# Reading a nanobody interface, one round at a time

The target is an aryl-sulfate sulfotransferase from Alphaproteobacteria, or possibly one domain of it: MRKRSLTISGHRTSIALEPAFWDALERMAASRGLTVPQLIARIDEERAEPNLSSSLRVAILGWALSERL

The starting binder is a 125-residue nanobody: QVQLQESGGGTVQPGGSLKLSCSAAPERTTFINQMGWFRQAPGQEREFVAGINVYNGYAYYADSVKGRFTISRDNAMNAVYLQMNSVKAEDTAVYYCAARALDISGGDYEIKRYWGQGTQVTVSS

This is the structural model for those sequences.
């Protein structure tokens, strides 16, 4: 578990994720031309889950494991 | 939602080459994870041609085009290209850009497939 303190939509937020999820967030953000904080902000804005880390993991999983065309 | 725009279609001689382009315009809550190409000849079902995984860059192809077609992606853009080499009459079809994308709107995590309008490729002597 790795913690990062980030500014998300003007608020300091501490987020703990396993290293593989941090790596996947970086790839997902880069694929869209976003920084990691910008990607997190978009997921945070739309989340239904009360836990941000859980929402991030679910989004990453959906994005990374999508079926072929 | 994702809007897909194809370009580069036209007429090419057998054995020739042609390059197709597709640009994607995903909405704020939509994240593409696969892009690629399908084609449809008159009277035929739409068939897969080539795809690329946006996450890891892995390219995959229908058997009928392996070794002749190459899919690539612009690193900084939601764009893919299909380099068509050694084309055959059987490659004549409308080529559709396709994408699979995650939509995070409202916390719903749906994977959807999106289609472009198609571009005509005609292999003719």

The site is mostly helical, including the target's R27 to R32, L39 to E46 and S55 to S66, and extends onto its tail, E67 to L69. Both chains are numbered sequentially, with no antibody numbering scheme.

All the structures and binding effects here are computed, not measured. Each round mutates the parent sequence, the best design so far, and only an improvement replaces it.

## 1. Y109R

The binder's Y109, in CDR3, rests against the target's V58 and A59. With arginine there, would the binder hold on more firmly?

No, less firmly, by prediction. No reliable pose emerges, probably because a charged side chain suits this nonpolar patch poorly.

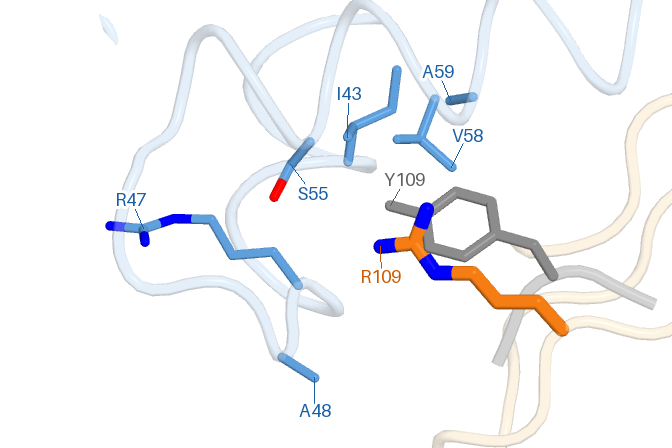
Y109R on the parent's pose near target V58 and A59, with the old side chain gray, the new one orange and target residues blue. Each close-up shows one of several predicted models, with close polar atoms joined by dashes; only those that persist from model to model count as bonds in the text.

## 2. I32T

In CDR1, I32 hydrogen-bonds through its backbone to the target's W63. Would I32T help or hurt?

It is predicted to hurt, leaving the pose uncertain. Threonine has the same backbone, so the contacts offer no explanation.

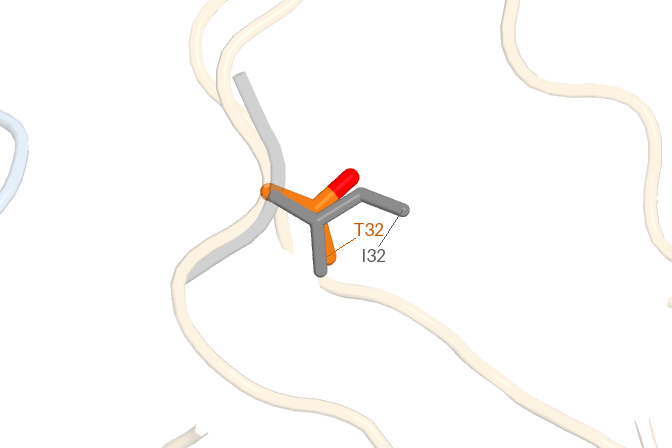
I32T on the parent's pose, with no target residue close enough to draw.

## 3. T29H and G106Y

Both positions meet the target's E46: T29 in CDR1 by packing, G106 in CDR3 by a backbone hydrogen bond. In which direction do T29H and G106Y push binding?

Downward, in the prediction, with no dependable pose. Two rings may crowd E46, but neither can be blamed individually.

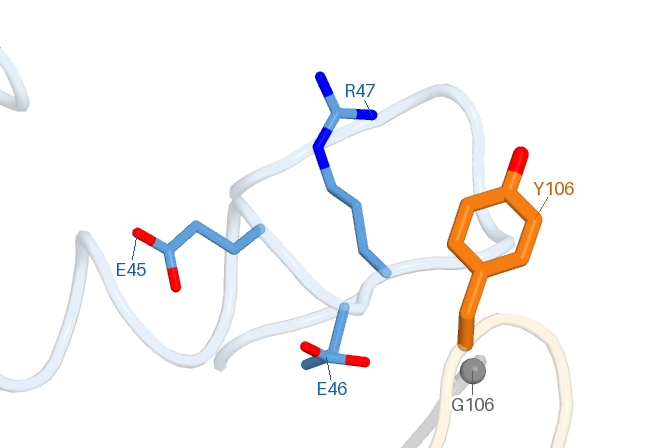
G106Y on the parent's pose, with target E45, E46 and R47.

## 4. N33Y

N33 in CDR1 lies against the target's W63 and S66, hydrogen-bonding to the backbone of W63 and to S66. With N33Y, would the complex be more or less stable?

Less stable, as modelled, and the binder's placement becomes unclear. Tyrosine is probably too large to reproduce the small amide's bonds.

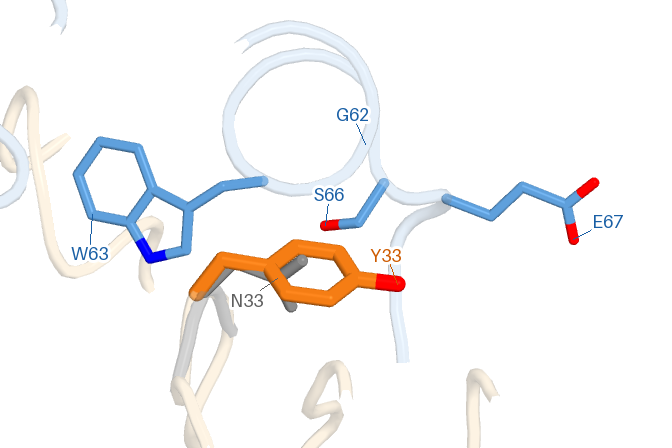
N33Y on the parent's pose, with target W63, S66 and E67.

## 5. N33T and R100V

N33 bonds to the target's W63 and S66, while R100 in CDR3 bonds to the backbone of target R68 and leans on L69. Might N33T with R100V bind more poorly?

Yes, poorer binding is expected, and the pose is unresolved. Valine cannot make arginine's side-chain hydrogen bonds, though threonine may also contribute to the loss.

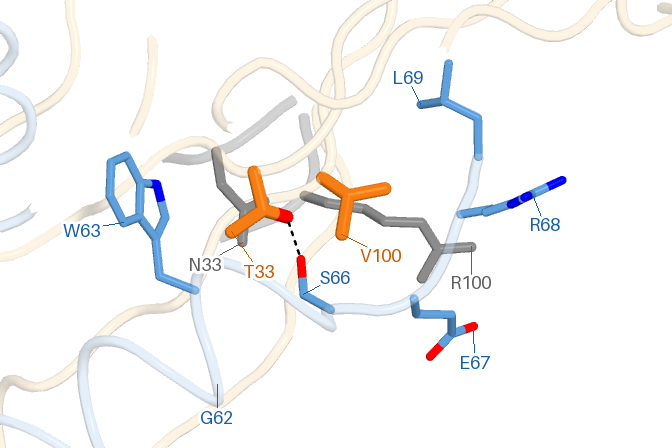
N33T and R100V, with target W63, S66, R68 and L69.

## 6. T29S

T29 sits against the target's E46. Would serine at this position give a firmer hold?

No, the predicted hold is weaker, with no trustworthy pose. Serine keeps the hydroxyl but lacks the methyl, which may supply packing or steady the loop.

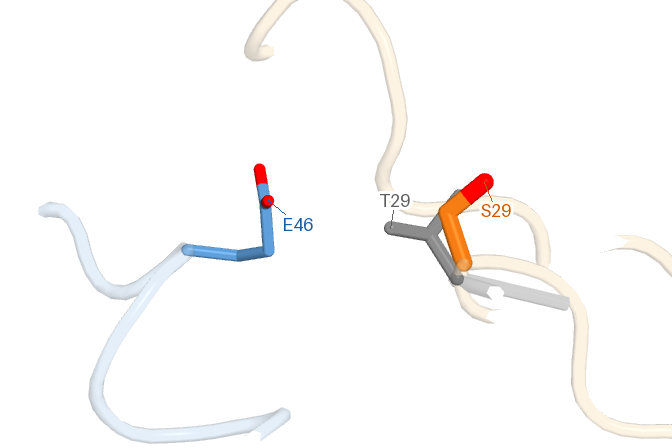
T29S on the parent's pose, with target E46.

## 7. S105F

S105 in CDR3 only grazes the target's E46. Does S105F help or hurt the interaction?

It hurts in the calculation, which settles on no clear pose. Serine itself may suit this loop, though so faint a contact explains little.

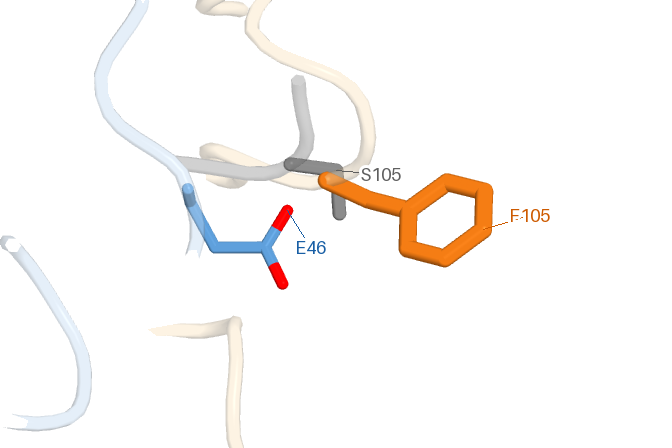
S105F on the parent's pose, with target E46.

## 8. V54H and Y109I

V54 in CDR2 brushes the target's S31 and W63, and Y109 covers target V58 and A59. Which way do V54H and Y109I move binding?

Predicted binding goes down, and the pose is in doubt. Isoleucine may be a poor substitute for a flat ring, but the histidine could equally be responsible.

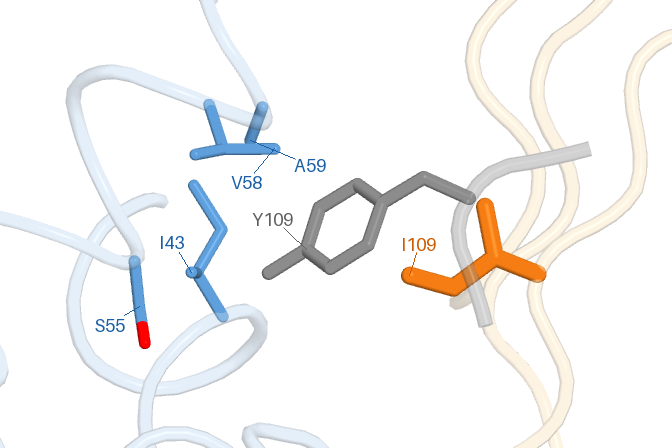
Y109I on the parent's pose, with target I43, V58 and A59.

## 9. D108N and I111V

In CDR3, D108 has no lasting target contact, and I111 presses on the target's S66. Would D108N with I111V make the complex more or less stable?

More stable, by prediction, so both enter the parent sequence. N108 still makes no steady contact, while V111 lightly touches target G62 and S66. Removing a negative charge or trimming a side chain could help; this round cannot separate the two.

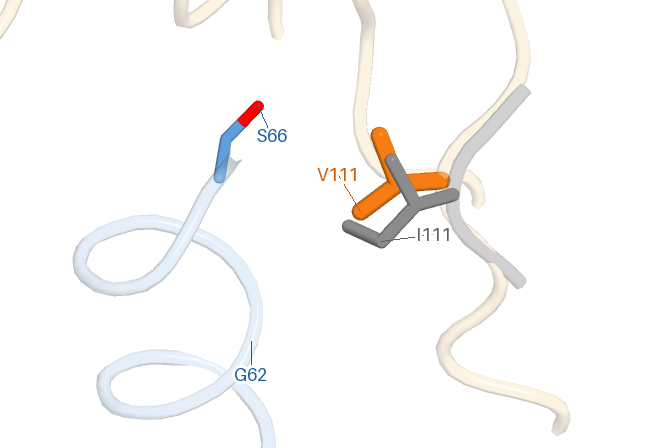
I111V, with target G62 and S66.

## 10. N33L and Y109F

N33 hydrogen-bonds to the target's W63 and S66, and Y109 lies on target V58 and A59. Should we expect N33L with Y109F to bind more poorly?

Yes, predicted binding is poorer, with no convincing pose. Each mutation removes a polar group, an amide or a hydroxyl, and either loss might matter.

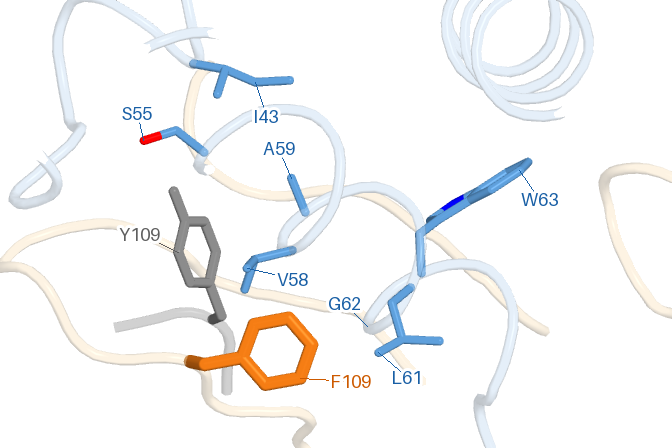
Y109F on the parent's pose, with target S55, V58, A59 and G62.

## 11. S105G

S105 makes only glancing contact with the target's E46. Would glycine here tighten the binder's grip?

No, the computed grip is far weaker and the pose unsettled. With both larger and smaller replacements losing, serine may help shape the loop, something its target contact does not reveal.

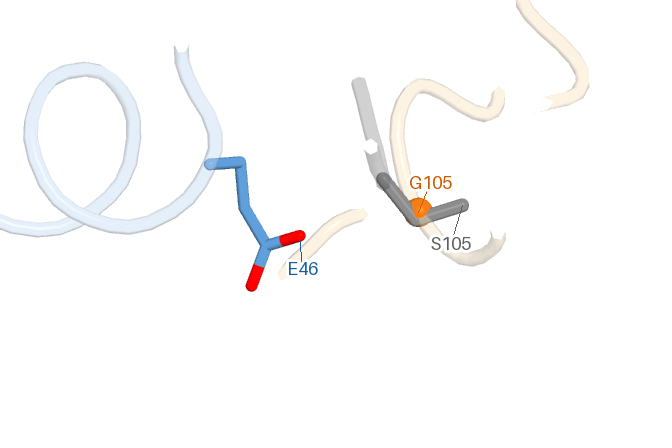
S105G on the parent's pose, with target E46.

## 12. I104P

I104 in CDR3 nestles against the target's R42, I43 and E46. Would I104P help or hurt?

It is predicted to hurt badly, and no reliable pose is found. Proline probably sacrifices packing and constrains the backbone just before G106 and G107, which bond to E46.

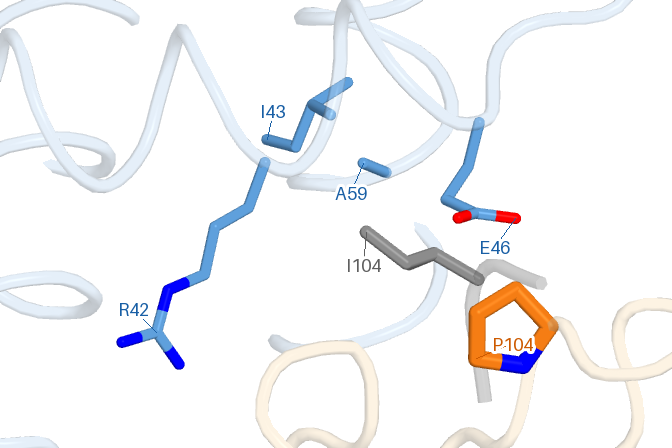
I104P on the parent's pose, with target R42, I43 and E46.

## 13. N56S

N56 in CDR2 has no persistent contact with the target. In which direction does N56S push binding?

Upward, as modelled, and S56 joins the parent sequence. It makes no steady contact either, but the binder's R100 now packs against target E67. Any benefit is presumably indirect.

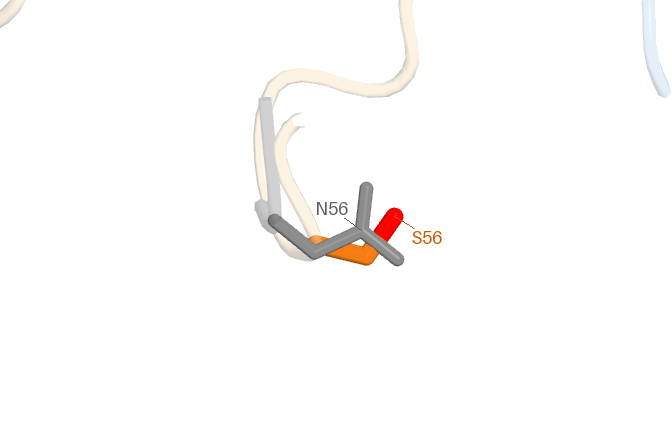
N56S, with no target residue close enough to draw.

## 14. Y109L

Y109 still rests on the target's V58 and A59. With Y109L, is the complex more or less stable?

Much less stable, in the prediction, and without a clear pose. Leucine is nonpolar like the patch, so hydrophobicity alone seems insufficient. Tyrosine's shape, perhaps together with its hydroxyl, appears to matter.

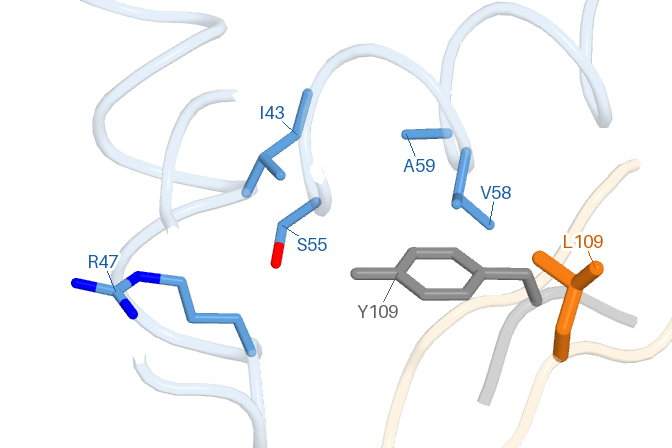
Y109L on the parent's pose, with target I43, V58 and A59.

## 15. E27S and R28Y

In CDR1, E27 bonds through its backbone to the target's R32. R28 forms a salt bridge with target E45, and both packs against and backbone-bonds to target R42, despite their like charges. Might E27S with R28Y bind more poorly?

Yes, far poorer binding is expected, with an uncertain pose. Losing the salt bridge is a plausible cause, though E27S may share the responsibility.

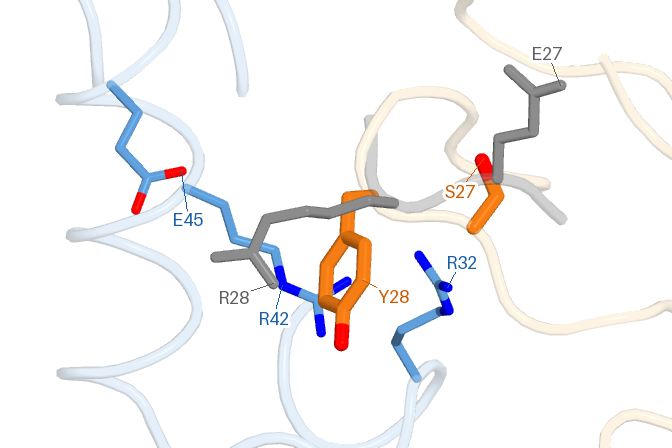
R28Y and E27S on the parent's pose, with target R32, R42 and E45.

## 16. Q34A

In the current parent, Q34 of CDR1 hydrogen-bonds to the target's S66 and touches S66, E67 and L69. With alanine instead, would the binder hold on more firmly?

Yes, much more firmly, by prediction, and A34 enters the parent sequence. It packs against target R68 and L69. The binder's N53 gains a hydrogen bond to the backbone of target E67, N33 gains packing on E67, and R100 shifts its packing from E67 to S66, while Y55 loses its packing on target W63. The smaller side chain probably lets the target's tail settle better, outweighing glutamine's lost bond.

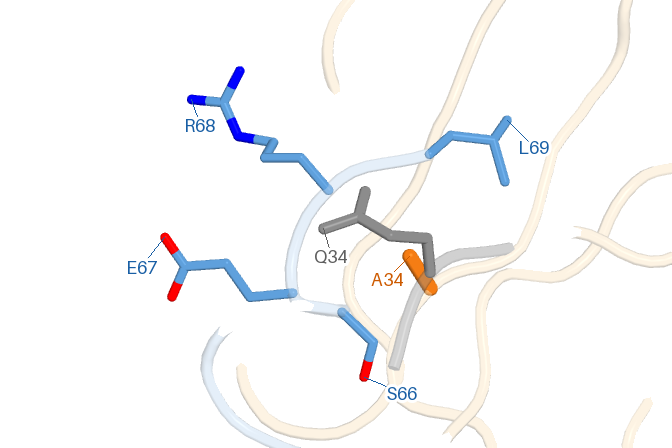
Q34A, with target S66, E67, R68 and L69.

## 17. F31E

F31 in CDR1 sits among the target's M28, R32, L39 and R42. Would F31E help or hurt?

It hurts greatly, according to the prediction. E31 forms a salt bridge with R32 and packs against it, but loses the other neighbors, and the binder's P26 stops packing on R32. A charge pair apparently cannot replace a ring lying against nonpolar side chains and arginine stems.

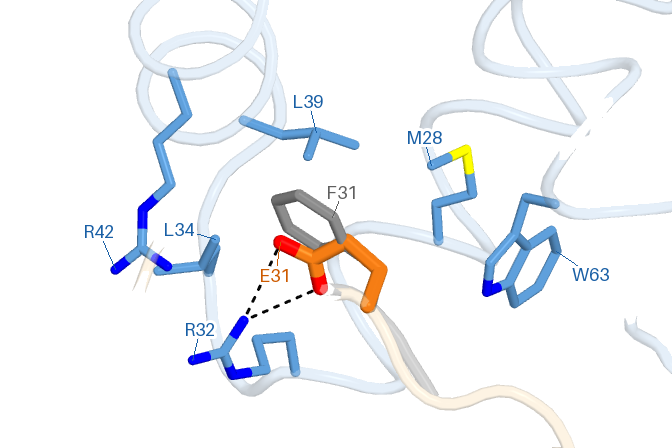
F31E, with target M28, R32, L39 and R42.

## 18. P26V and Y58W

P26 in CDR1 leans on the target's R32, and Y58 in CDR2 on target R68. Where do P26V and Y58W send binding?

Sharply downward, as computed. V26 still meets R32, but W58 has no steady contact. The binder's V54 gains packing on target W63, and Y55 gains contacts with A24 and R27, yet F31 loses R42 and N33 loses its packing on S66 and E67. A looser tail or a less rigid CDR1 could be the cause.

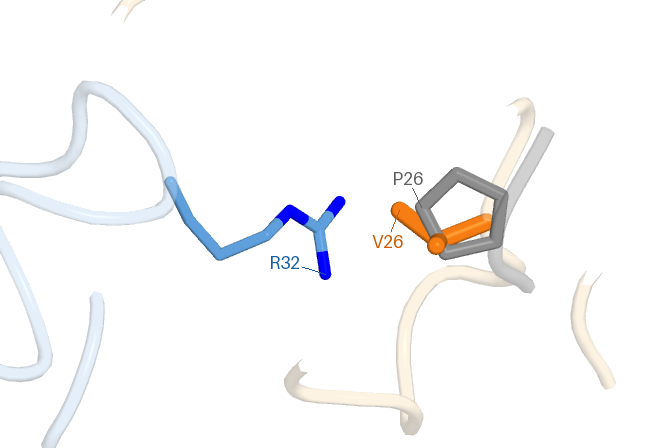
P26V, with target R32.

## What this target wants

The best design comes from round 16 and carries Q34A, N56S, D108N and I111V: QVQLQESGGGTVQPGGSLKLSCSAAPERTTFINAMGWFRQAPGQEREFVAGINVYSGYAYYADSVKGRFTISRDNAMNAVYLQMNSVKAEDTAVYYCAARALDISGGNYEVKRYWGQGTQVTVSS

Its interface is modelled with confidence, and its predicted binding is far better than that of the starting design.

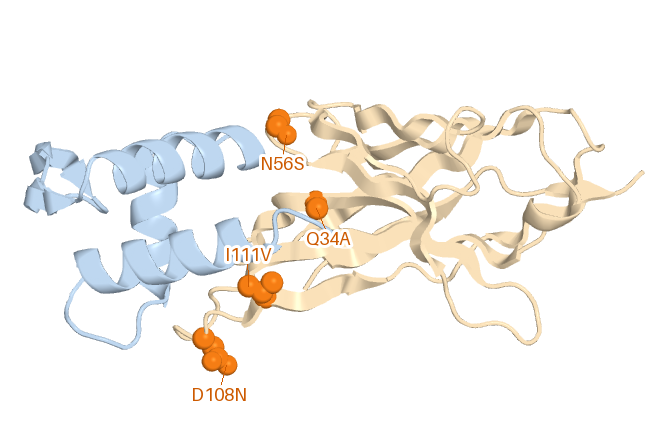
The final complex, with the target pale blue, the binder pale orange and side chains that differ from the start as orange spheres.

Along the target's helices, the predictions favor shaped, largely nonpolar side chains on the binder: F31 against M28 and L39, I104 against I43, and Y109 over V58 and A59. They also favor keeping T29 and S105 beside target E46, and N33 bonded to the backbone of W63. The R28 salt bridge to E45 and the backbone bonds from G106 and G107 to E46 persist, though none is tested alone.

At the target's tail, they favor a small residue at binder position 34, with N53, Y60, R100 and R113 hydrogen-bonding to the tail's backbone, and framework F38 and F48 against L69. Away from steady contact, they favor S56, and N108 together with the interface residue V111.

They weigh against a negative charge at 31, proline at 104, threonine at 32, a bulky ring at 33 or 105, glycine at 105, and every replacement tried for Y109.